The starting design is a nanobody directed at a transglycosylase SLT domain-containing protein from an unclassified Phenylobacterium.

Target: MILDLAAALSLAQACAPQVATETLLAIVQVESGFDTLAIGVNGGSRPGARPSSAHQAAREAERLLRAGANLDLGLGQINSRNLAWLDLSIEDAFDPCRNLAAAGRVLTLNYRRTSRDTGHGQTALSQALSLYNTGDQVRGQHNGYVAKVRAAARAMAPSLTQTLGAPSTANVPSHDVFSGAASLALVFITPDQRETSSLALPEGAGR

Starting binder: QVQLQESGGGLVQAGGSLRLSCAASGNTYSTNLIGWYRQAPGKEREFVAAIADDDFTRYADSVKGRFTISRDNAKNTVYLQMNSLKPEDTAVYYCASRGGIYWGQGTQVTVSS

Predicted complex (target, then binder):
């Protein structure tokens, strides 16, 4: 199923609140085009009809995995070899909310690592996006992935403002996801004066 | 390039303990999460535990409360403390980077009754 922007926005806000919605939706646009049932085959192509349900998608993914394939699954294109540590079943990877939450967790893990070296900012974000795509902090910048995500964010920004139905405030940075909203969204981890839930990157012990 | 090297396996009686180590070298961005997996003869590889280079941890249900994963970032080494071992914990234990991109050679753990 392909989500429209309003549905995707609502799910991102509910299921991955620690990540700027604009950033996450730009990733999802590039990764799956908002197709909740997307299956990517690394090193190959996937012949046949698109699955019509999460159950059918999970059955097909199981078949491909038994045949030795390396797969990317669902909205955020979660890699099949990451499902276990993300606590996802194969069918969970085709649940829109669980997939978005997992994508947010991966991005948050990446950004915490990259911001440690370069501080918060666009450099750390570009490295985190590169890690999301390739597992390497520079290769996704060189292969065009980061540029694609930034372009998707720019294309989406006017529609995100209209879909929210709220006026922009003069005190809020521009809706350019990576210039203004990325400055705000570089606080990817939702700070809490108390301990935070398990869906976000864990707070440090003794916080 | 990342290299992963496991150590600490061996033979132990049921109820005993072992501590496994996974020493990582190379690109530290690519090892920001390390997982432990195990494979018993004739069975598929299964997830055991994972730790990020911060406080994030995850355990398979079958080992919760018995195994503890920890990380020394200065040594770039991940540890798996295995307590209250059972014969069904017998397997080759592997560490792996995120996405299973890099794997160690494995270390045998054998738990006798």
């Amino acid at each position: 199923m392909i989500l429209d922007l309003a549905a995707a926005l609502s799910l991102a806000q509910a299921c991955a609140p620690q990540v700027a919605t604009e950033t996450l939706l730009a990733i999802v646009q590039v990764e799956s085009g908002f197709d909740t049932l997307a299956i990517g085959v690394n090193g190959g192509s996937r012949p046949g009809a698109r699955p019509s349900s999460a159950h059918q998608a999970a059955r097909e993914a199981e078949r491909l995995l038994r045949a030795g394939a390396n797969l990317d699954l669902g909205l955020g294109q979660i890699n099949s070899r990451n499902l276990a540590w993300l606590d996802l079943s194969i069918e969970d990877a085709f649940d829109p909310c669980r997939n978005l939450a997992a994508a947010g967790r991966v991005l948050t893990l990446n950004y915490r690592r990259t911001s440690r070296d370069t501080g918060h900012g666009q450099t750390a974000l570009s490295q985190a996006l590169s890690l999301y795509n390739t597992g390497d902090q520079v290769r996704g910048q060189h292969n065009g992935y980061v540029a694609k995500v930034r372009a998707a964010a720019r294309a989406m920004a006017p529609s995100l403002t209209q879909t929210l139905g709220a006026p922009s405030t003069a005190n809020v940075p521009s809706h350019d996801v990576f210039s203004g909203a990325a400055s705000l969204a570089l606080v990817f981890i939702t700070p809490d004066q108390r301990e935070t839930s398990s869906l976000a990157l864990p707070e440090g012990a003794g916080r | 390039q990342v290299q992963l090297q496991e150590s600490g396996g061996g033979l132990v009686q049921a109820g005993g303990s072992l501590r496994l180590s996974c020493a990582a070298s190379g690109n530290t961005y690519s090892t920001n999460l390390i997982g432990w997996y195990r494979q018993a003869p004739g069975k598929e590889r299964e997830f055991v535990a994972a730790i990020a280079d911060d406080d994030f941890t995850r355990y398979a249900d079958s080992v919760k409360g018995r195994f503890t994963i920890s990380r020394d970032n200065a040594k770039n080494t991940v540890y798996l403390q295995m307590n209250s071992l059972k014969p069904e914990d017998t397997a080759v234990y592997y560490c792996a980077s995120r996405g299973g991109i890099y794997w160690g050679q494995g270390t045998q753990v054998t738990v006798s009754s």

None of these binders has been made or tested, so structures and outcomes alike are computed. Numbering is sequential along each chain and follows no antibody scheme.

The binder sits on a largely helical face. Its CDR1 lies across the target's Leu109 and Arg113 and reaches toward Gln137. CDR2 presents two aspartates to the target's Arg112, Arg113 and Arg116, while residues from all three loops and the framework gather around the target's Trp85.

## L33H and D53N

The first variant pairs L33H in CDR1 with D53N in CDR2. Leu33 rests against the target's Trp85 and Leu109, and Asp53 forms salt bridges with its Arg113 and Arg116. There is reason to expect that the pair makes binding much weaker. No reliable complex emerges. Added polarity at a hydrophobic contact or the lost charge could each be responsible.

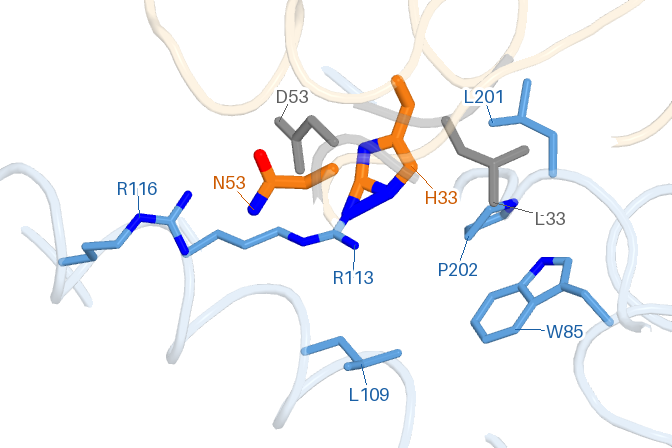
L33H and D53N are shown with the target's Trp85, Leu109, Arg113 and Arg116, with old side chains gray, new ones orange and target residues blue. Here and below, any dashes link polar atoms that lie close in one sampled model; the discussion ignores those that don't recur across predictions.

## Y29G

Y29G removes a CDR1 ring that touches the target's Arg113, Thr114, Leu131 and Gln137 and hydrogen-bonds to Asp117. The change is predicted to reduce affinity. Glycine only grazes this surface, and CDR2 loses salt bridges to Arg112 and Arg116. The binder's Thr31 gains a hydrogen bond to Arg113, apparently too little to replace the ring.

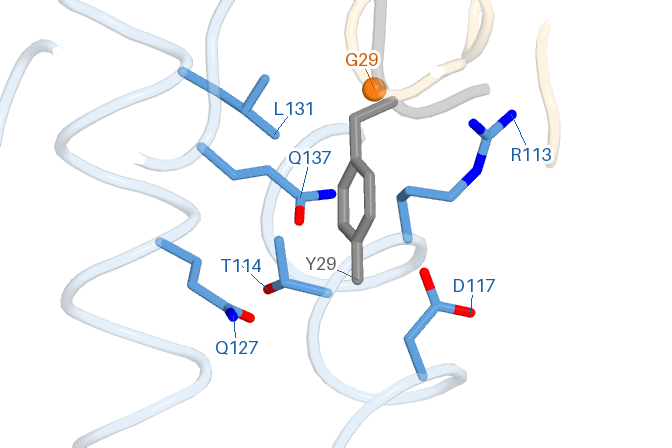
Y29G is shown with the target's Arg113, Thr114, Asp117, Leu131 and Gln137.

## L33V

L33V shortens the side chain lying against the target's Trp85 and Leu109. After this change the binder is predicted to bind more tightly, and the variant becomes the current lead. Valine keeps only the Trp85 contact. The binder's Thr31 gains hydrogen bonds to Arg113 as Thr28 loses its own, and the salt bridges to Arg112 and Arg116 disappear. A smaller hydrophobic group may let CDR1 settle more comfortably.

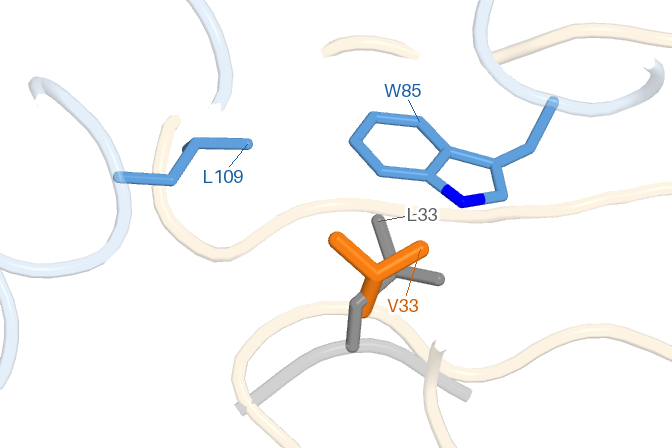
L33V is shown with the target's Trp85 and Leu109.

## R98G

In CDR3, R98G removes an arginine that leans on the target's Trp85 and hydrogen-bonds to Asn110. The modelled complex binds far less tightly than the current lead, and its arrangement is uncertain. Arginine can lie along an aromatic ring while donating hydrogen bonds from its tip, and losing both roles probably accounts for the drop.

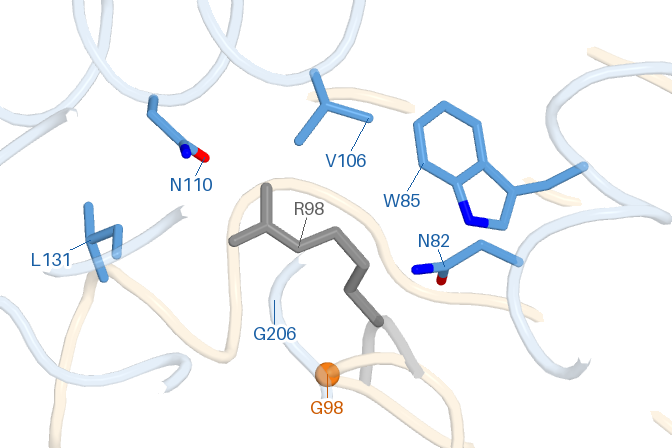
R98G, laid onto the lead's pose, is shown with the target's Asn82, Trp85 and Asn110.

## V33W

V33W puts a large aromatic group where valine meets the target's Trp85. It is expected to lower affinity sharply. The binder finds no dependable placement, which suggests that a site preferring valine to leucine has no room for an indole.

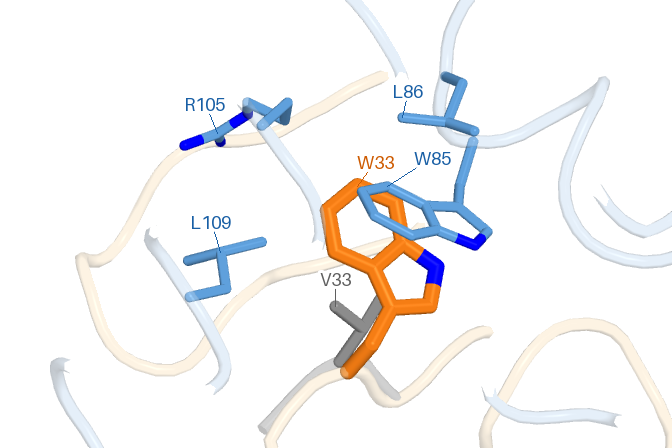
V33W, laid onto the lead's pose, is shown with the target's Trp85 and Leu109.

## V33P

V33P replaces the same valine, beside the target's Trp85, with proline. According to the structural model, it greatly decreases binding, leaving the complex poorly defined. Proline is small and nonpolar, but it restricts the backbone and lacks an amide hydrogen, so it may distort the end of CDR1.

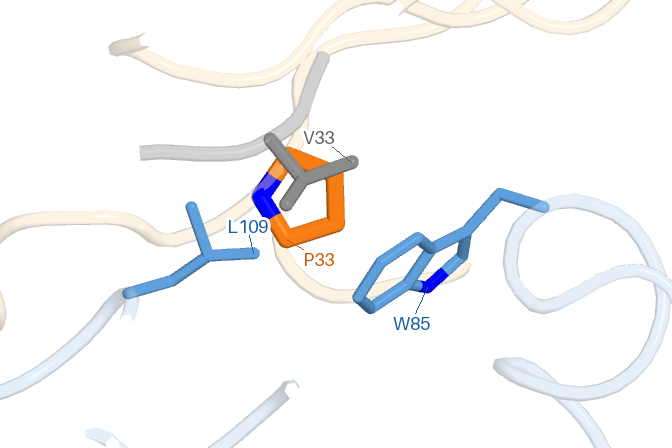
V33P, laid onto the lead's pose, is shown with the target's Trp85 and Leu109.

## R98N

R98N substitutes a short amide for the arginine contacting the target's Trp85 and Asn110. There is reason to expect weaker binding. Asparagine just brushes Asn82 and Trp85, and the binder's Tyr29 loses contact with Arg113. Although the binder's Asp53 regains its bridge to Arg116, asparagine seems too short to do arginine's work.

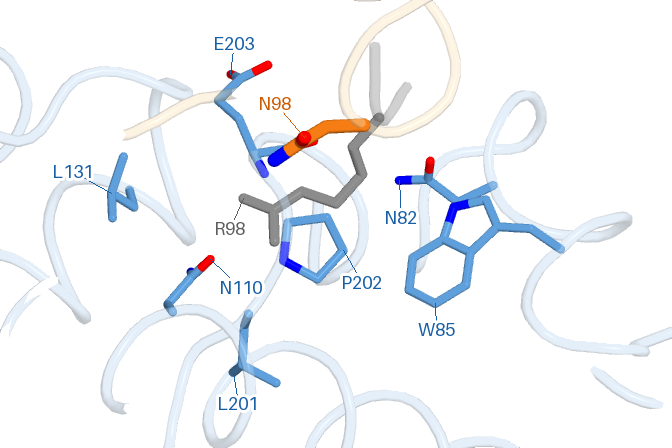
R98N is shown with the target's Asn82, Trp85, Asn110 and Leu131.

## V33Q

V33Q brings a longer, polar side chain to valine's contact with the target's Trp85. This is predicted to be a strongly affinity-reducing change. No trustworthy structure results, perhaps because the amide is both too long and costly to strip of water.

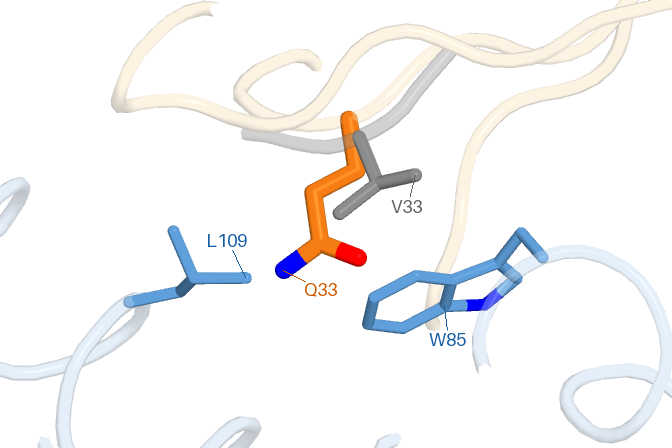
V33Q, laid onto the lead's pose, is shown with the target's Trp85 and Leu109.

## D53M

D53M exchanges the aspartate paired with the target's Arg113 for methionine. The binder is then expected to bind much more loosely. Its position cannot be established, plausibly because a neutral, hydrophobic chain offers this arginine-rich patch no countercharge.

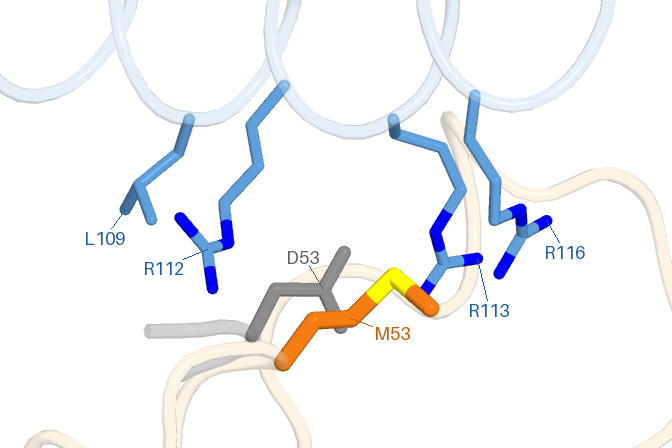
D53M, laid onto the lead's pose, is shown with the target's Arg112, Arg113 and Arg116.

## S30L and G99Q

S30L and G99Q enlarge two small residues. Ser30 in CDR1 skims the target's Gly135, and Gly99 in CDR3 hydrogen-bonds through its backbone to Asn82. The computed complex binds less tightly than the current lead. Leucine now rests on Gly135, and glutamine touches Asn79 and Asn82 while keeping the backbone bond. The binder's Asn27 loses a hydrogen bond to Asp136, but the contacts do not clearly explain the decline or single out either change.

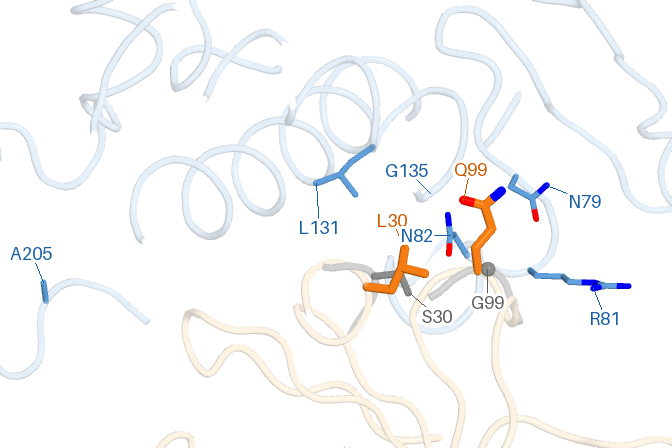
S30L and G99Q are shown with the target's Asn79, Asn82 and Gly135.

## I101R

I101R places a positive charge in CDR3, where isoleucine touches Ala205 near the target's C-terminus. It is expected to lower affinity greatly, and no credible binding mode appears. One peripheral contact hardly explains so large an effect, though the isoleucine may help support its own loop.

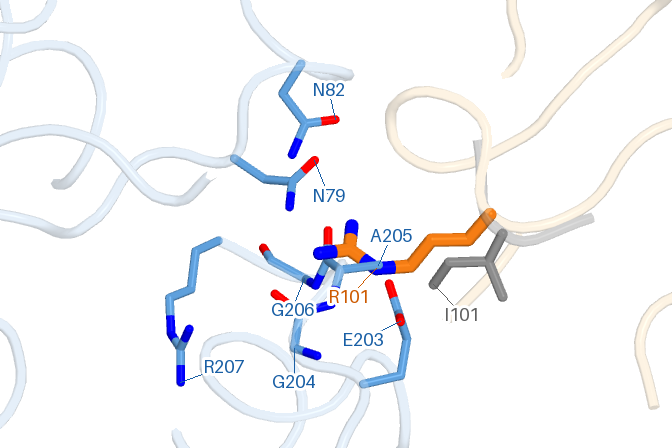
I101R, laid onto the lead's pose, is shown with the target's Ala205, Gly206 and Arg207.

## D53Q

D53Q swaps the partner of the target's Arg113 for a neutral amide. According to the model, binding decreases steeply and the docking becomes uncertain. Glutamine can hydrogen-bond yet fares like methionine, suggesting that the site needs aspartate's charge, and perhaps its short reach.

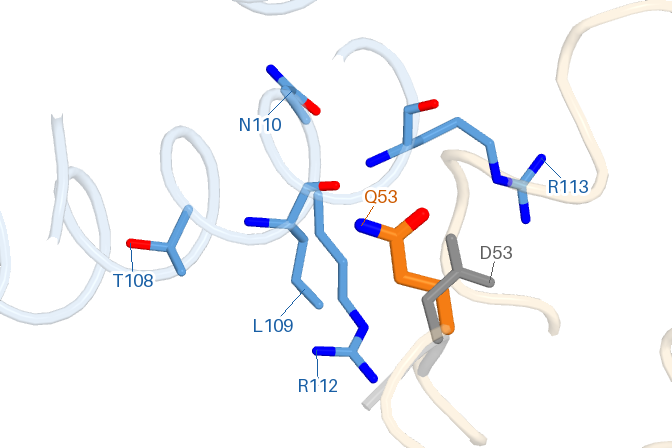
D53Q, laid onto the lead's pose, is shown with the target's Leu109, Arg112 and Arg113.

## F56I and R58N

F56I and R58N both alter CDR2. Phe56 lies against the target's Arg105. Arg58 touches Ala84, Trp85 and Asp87, hydrogen-bonding to the Ala84 backbone and forming a salt bridge with Asp87. There is reason to expect that the pair makes binding stronger, and both changes pass into the current lead. Isoleucine keeps the Arg105 contact, while asparagine engages only Asp87, through a hydrogen bond. Smaller side chains may fit this edge better, but neither change can be credited alone.

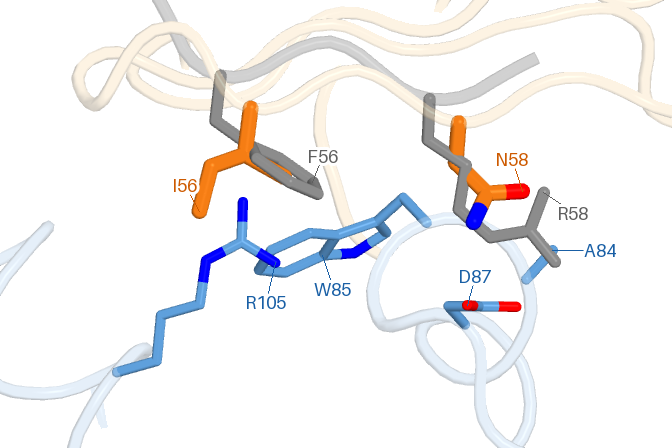
F56I and R58N are shown with the target's Ala84, Trp85, Asp87 and Arg105.

## Y29F

Y29F removes the hydroxyl from the tyrosine that hydrogen-bonds to the target's Asp117 and lies among Arg113, Thr114, Leu131 and Gln137. The predicted loss of affinity is large, with no reliable complex. The hydroxyl probably anchors the ring. That does not explain the milder effect of glycine, which also lacks it but was tried in the starting design.

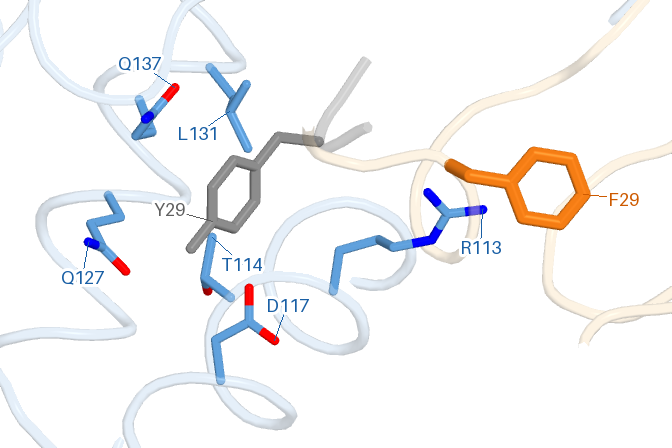
Y29F, laid onto the lead's pose, is shown with the target's Arg113, Asp117, Leu131 and Gln137.

## I101R with Ile56 and Asn58

I101R is now made in the updated lead, where Ile101 has only a glancing contact with the target's Gly135. The binder is predicted to bind far more loosely, and its placement is again unresolved. So slight a contact cannot explain this; a disturbed loop or added positive charge near a basic surface might.

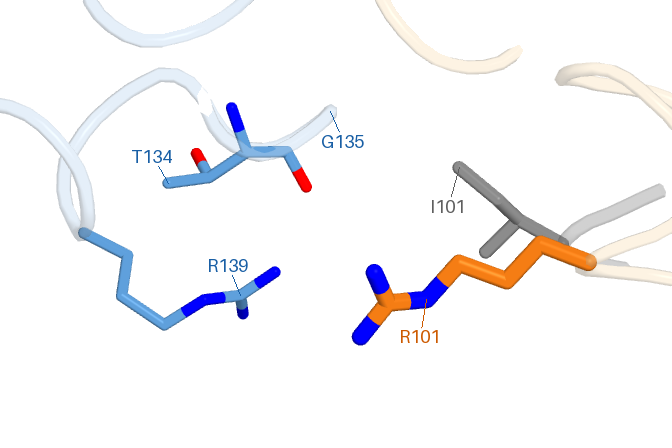
I101R, laid onto the lead's pose, is shown with the target's Thr134, Gly135 and Arg139.

## V33T and I101V

V33T makes the residue against the target's Trp85 polar, and I101V trims the one grazing Gly135. The modelled complex binds much less tightly than the current lead and has no well-defined geometry. Threonine resembles valine in shape, so its hydroxyl may be unwelcome, but the paired change prevents a firm attribution.

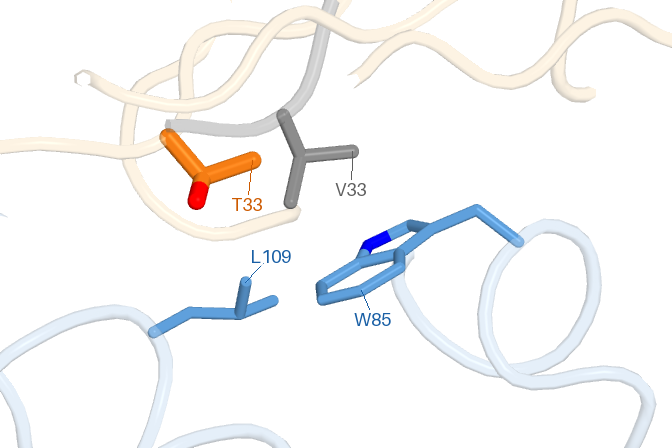
V33T is shown with the target's Trp85 and Leu109.

## D54Y

D54Y replaces a CDR2 aspartate that now forms a salt bridge with the target's Arg105 and touches Leu109. It is expected to lower affinity markedly. No convincing complex forms, probably because tyrosine both removes the charge and adds bulk.

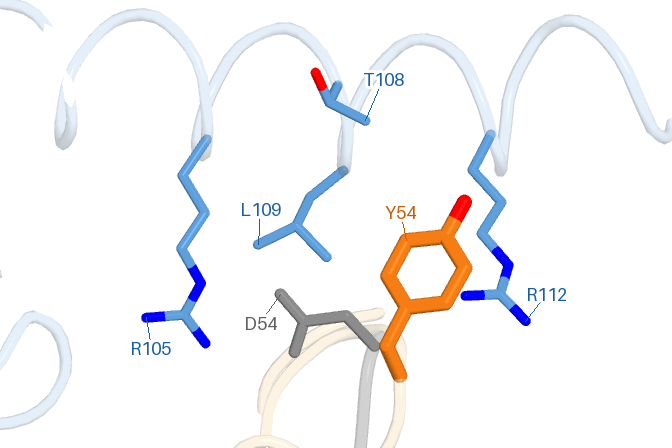
D54Y, laid onto the lead's pose, is shown with the target's Arg105, Leu109 and Arg112.

## What the target asks of a binder

The best design carries L33V, F56I and R58N. It is predicted to bind far better than the start, with a confidently modelled interface.

Final binder: QVQLQESGGGLVQAGGSLRLSCAASGNTYSTNVIGWYRQAPGKEREFVAAIADDDITNYADSVKGRFTISRDNAKNTVYLQMNSLKPEDTAVYYCASRGGIYWGQGTQVTVSS

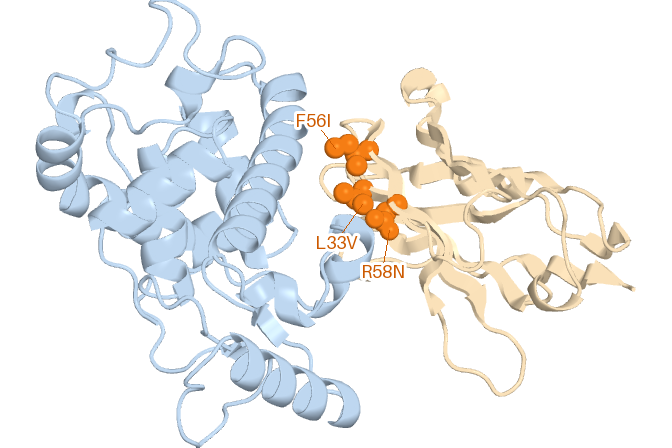
The final complex is shown with the target pale blue, the binder pale orange and the side chains that differ from the start as orange spheres.

The predictions favor a binder organized around the target's Trp85 and Arg113. Against Trp85, they favor compact, nonpolar valine at binder position 33 and a long arginine at 98 that also reaches Asn110. Around Arg113, they favor Tyr29, with its hydroxyl available to the target's Asp117, and a negative charge at 53. The binder's Thr28, Thr31 and Asn32 add hydrogen bonds along the same helix. At the CDR2 edge, they favor Asp54 and Ile56 facing the target's Arg105, and Asn58 facing Asp87, with the last two substitutions supported only as a pair.

They disfavor bulk, polarity or proline at binder position 33, neutral replacements for Asp53, tyrosine at 54, shortening Arg98, arginine at 101, and enlarging Ser30 and Gly99 together. Extra contacts are no guarantee of higher predicted affinity on this surface, where both gains come with smaller side chains.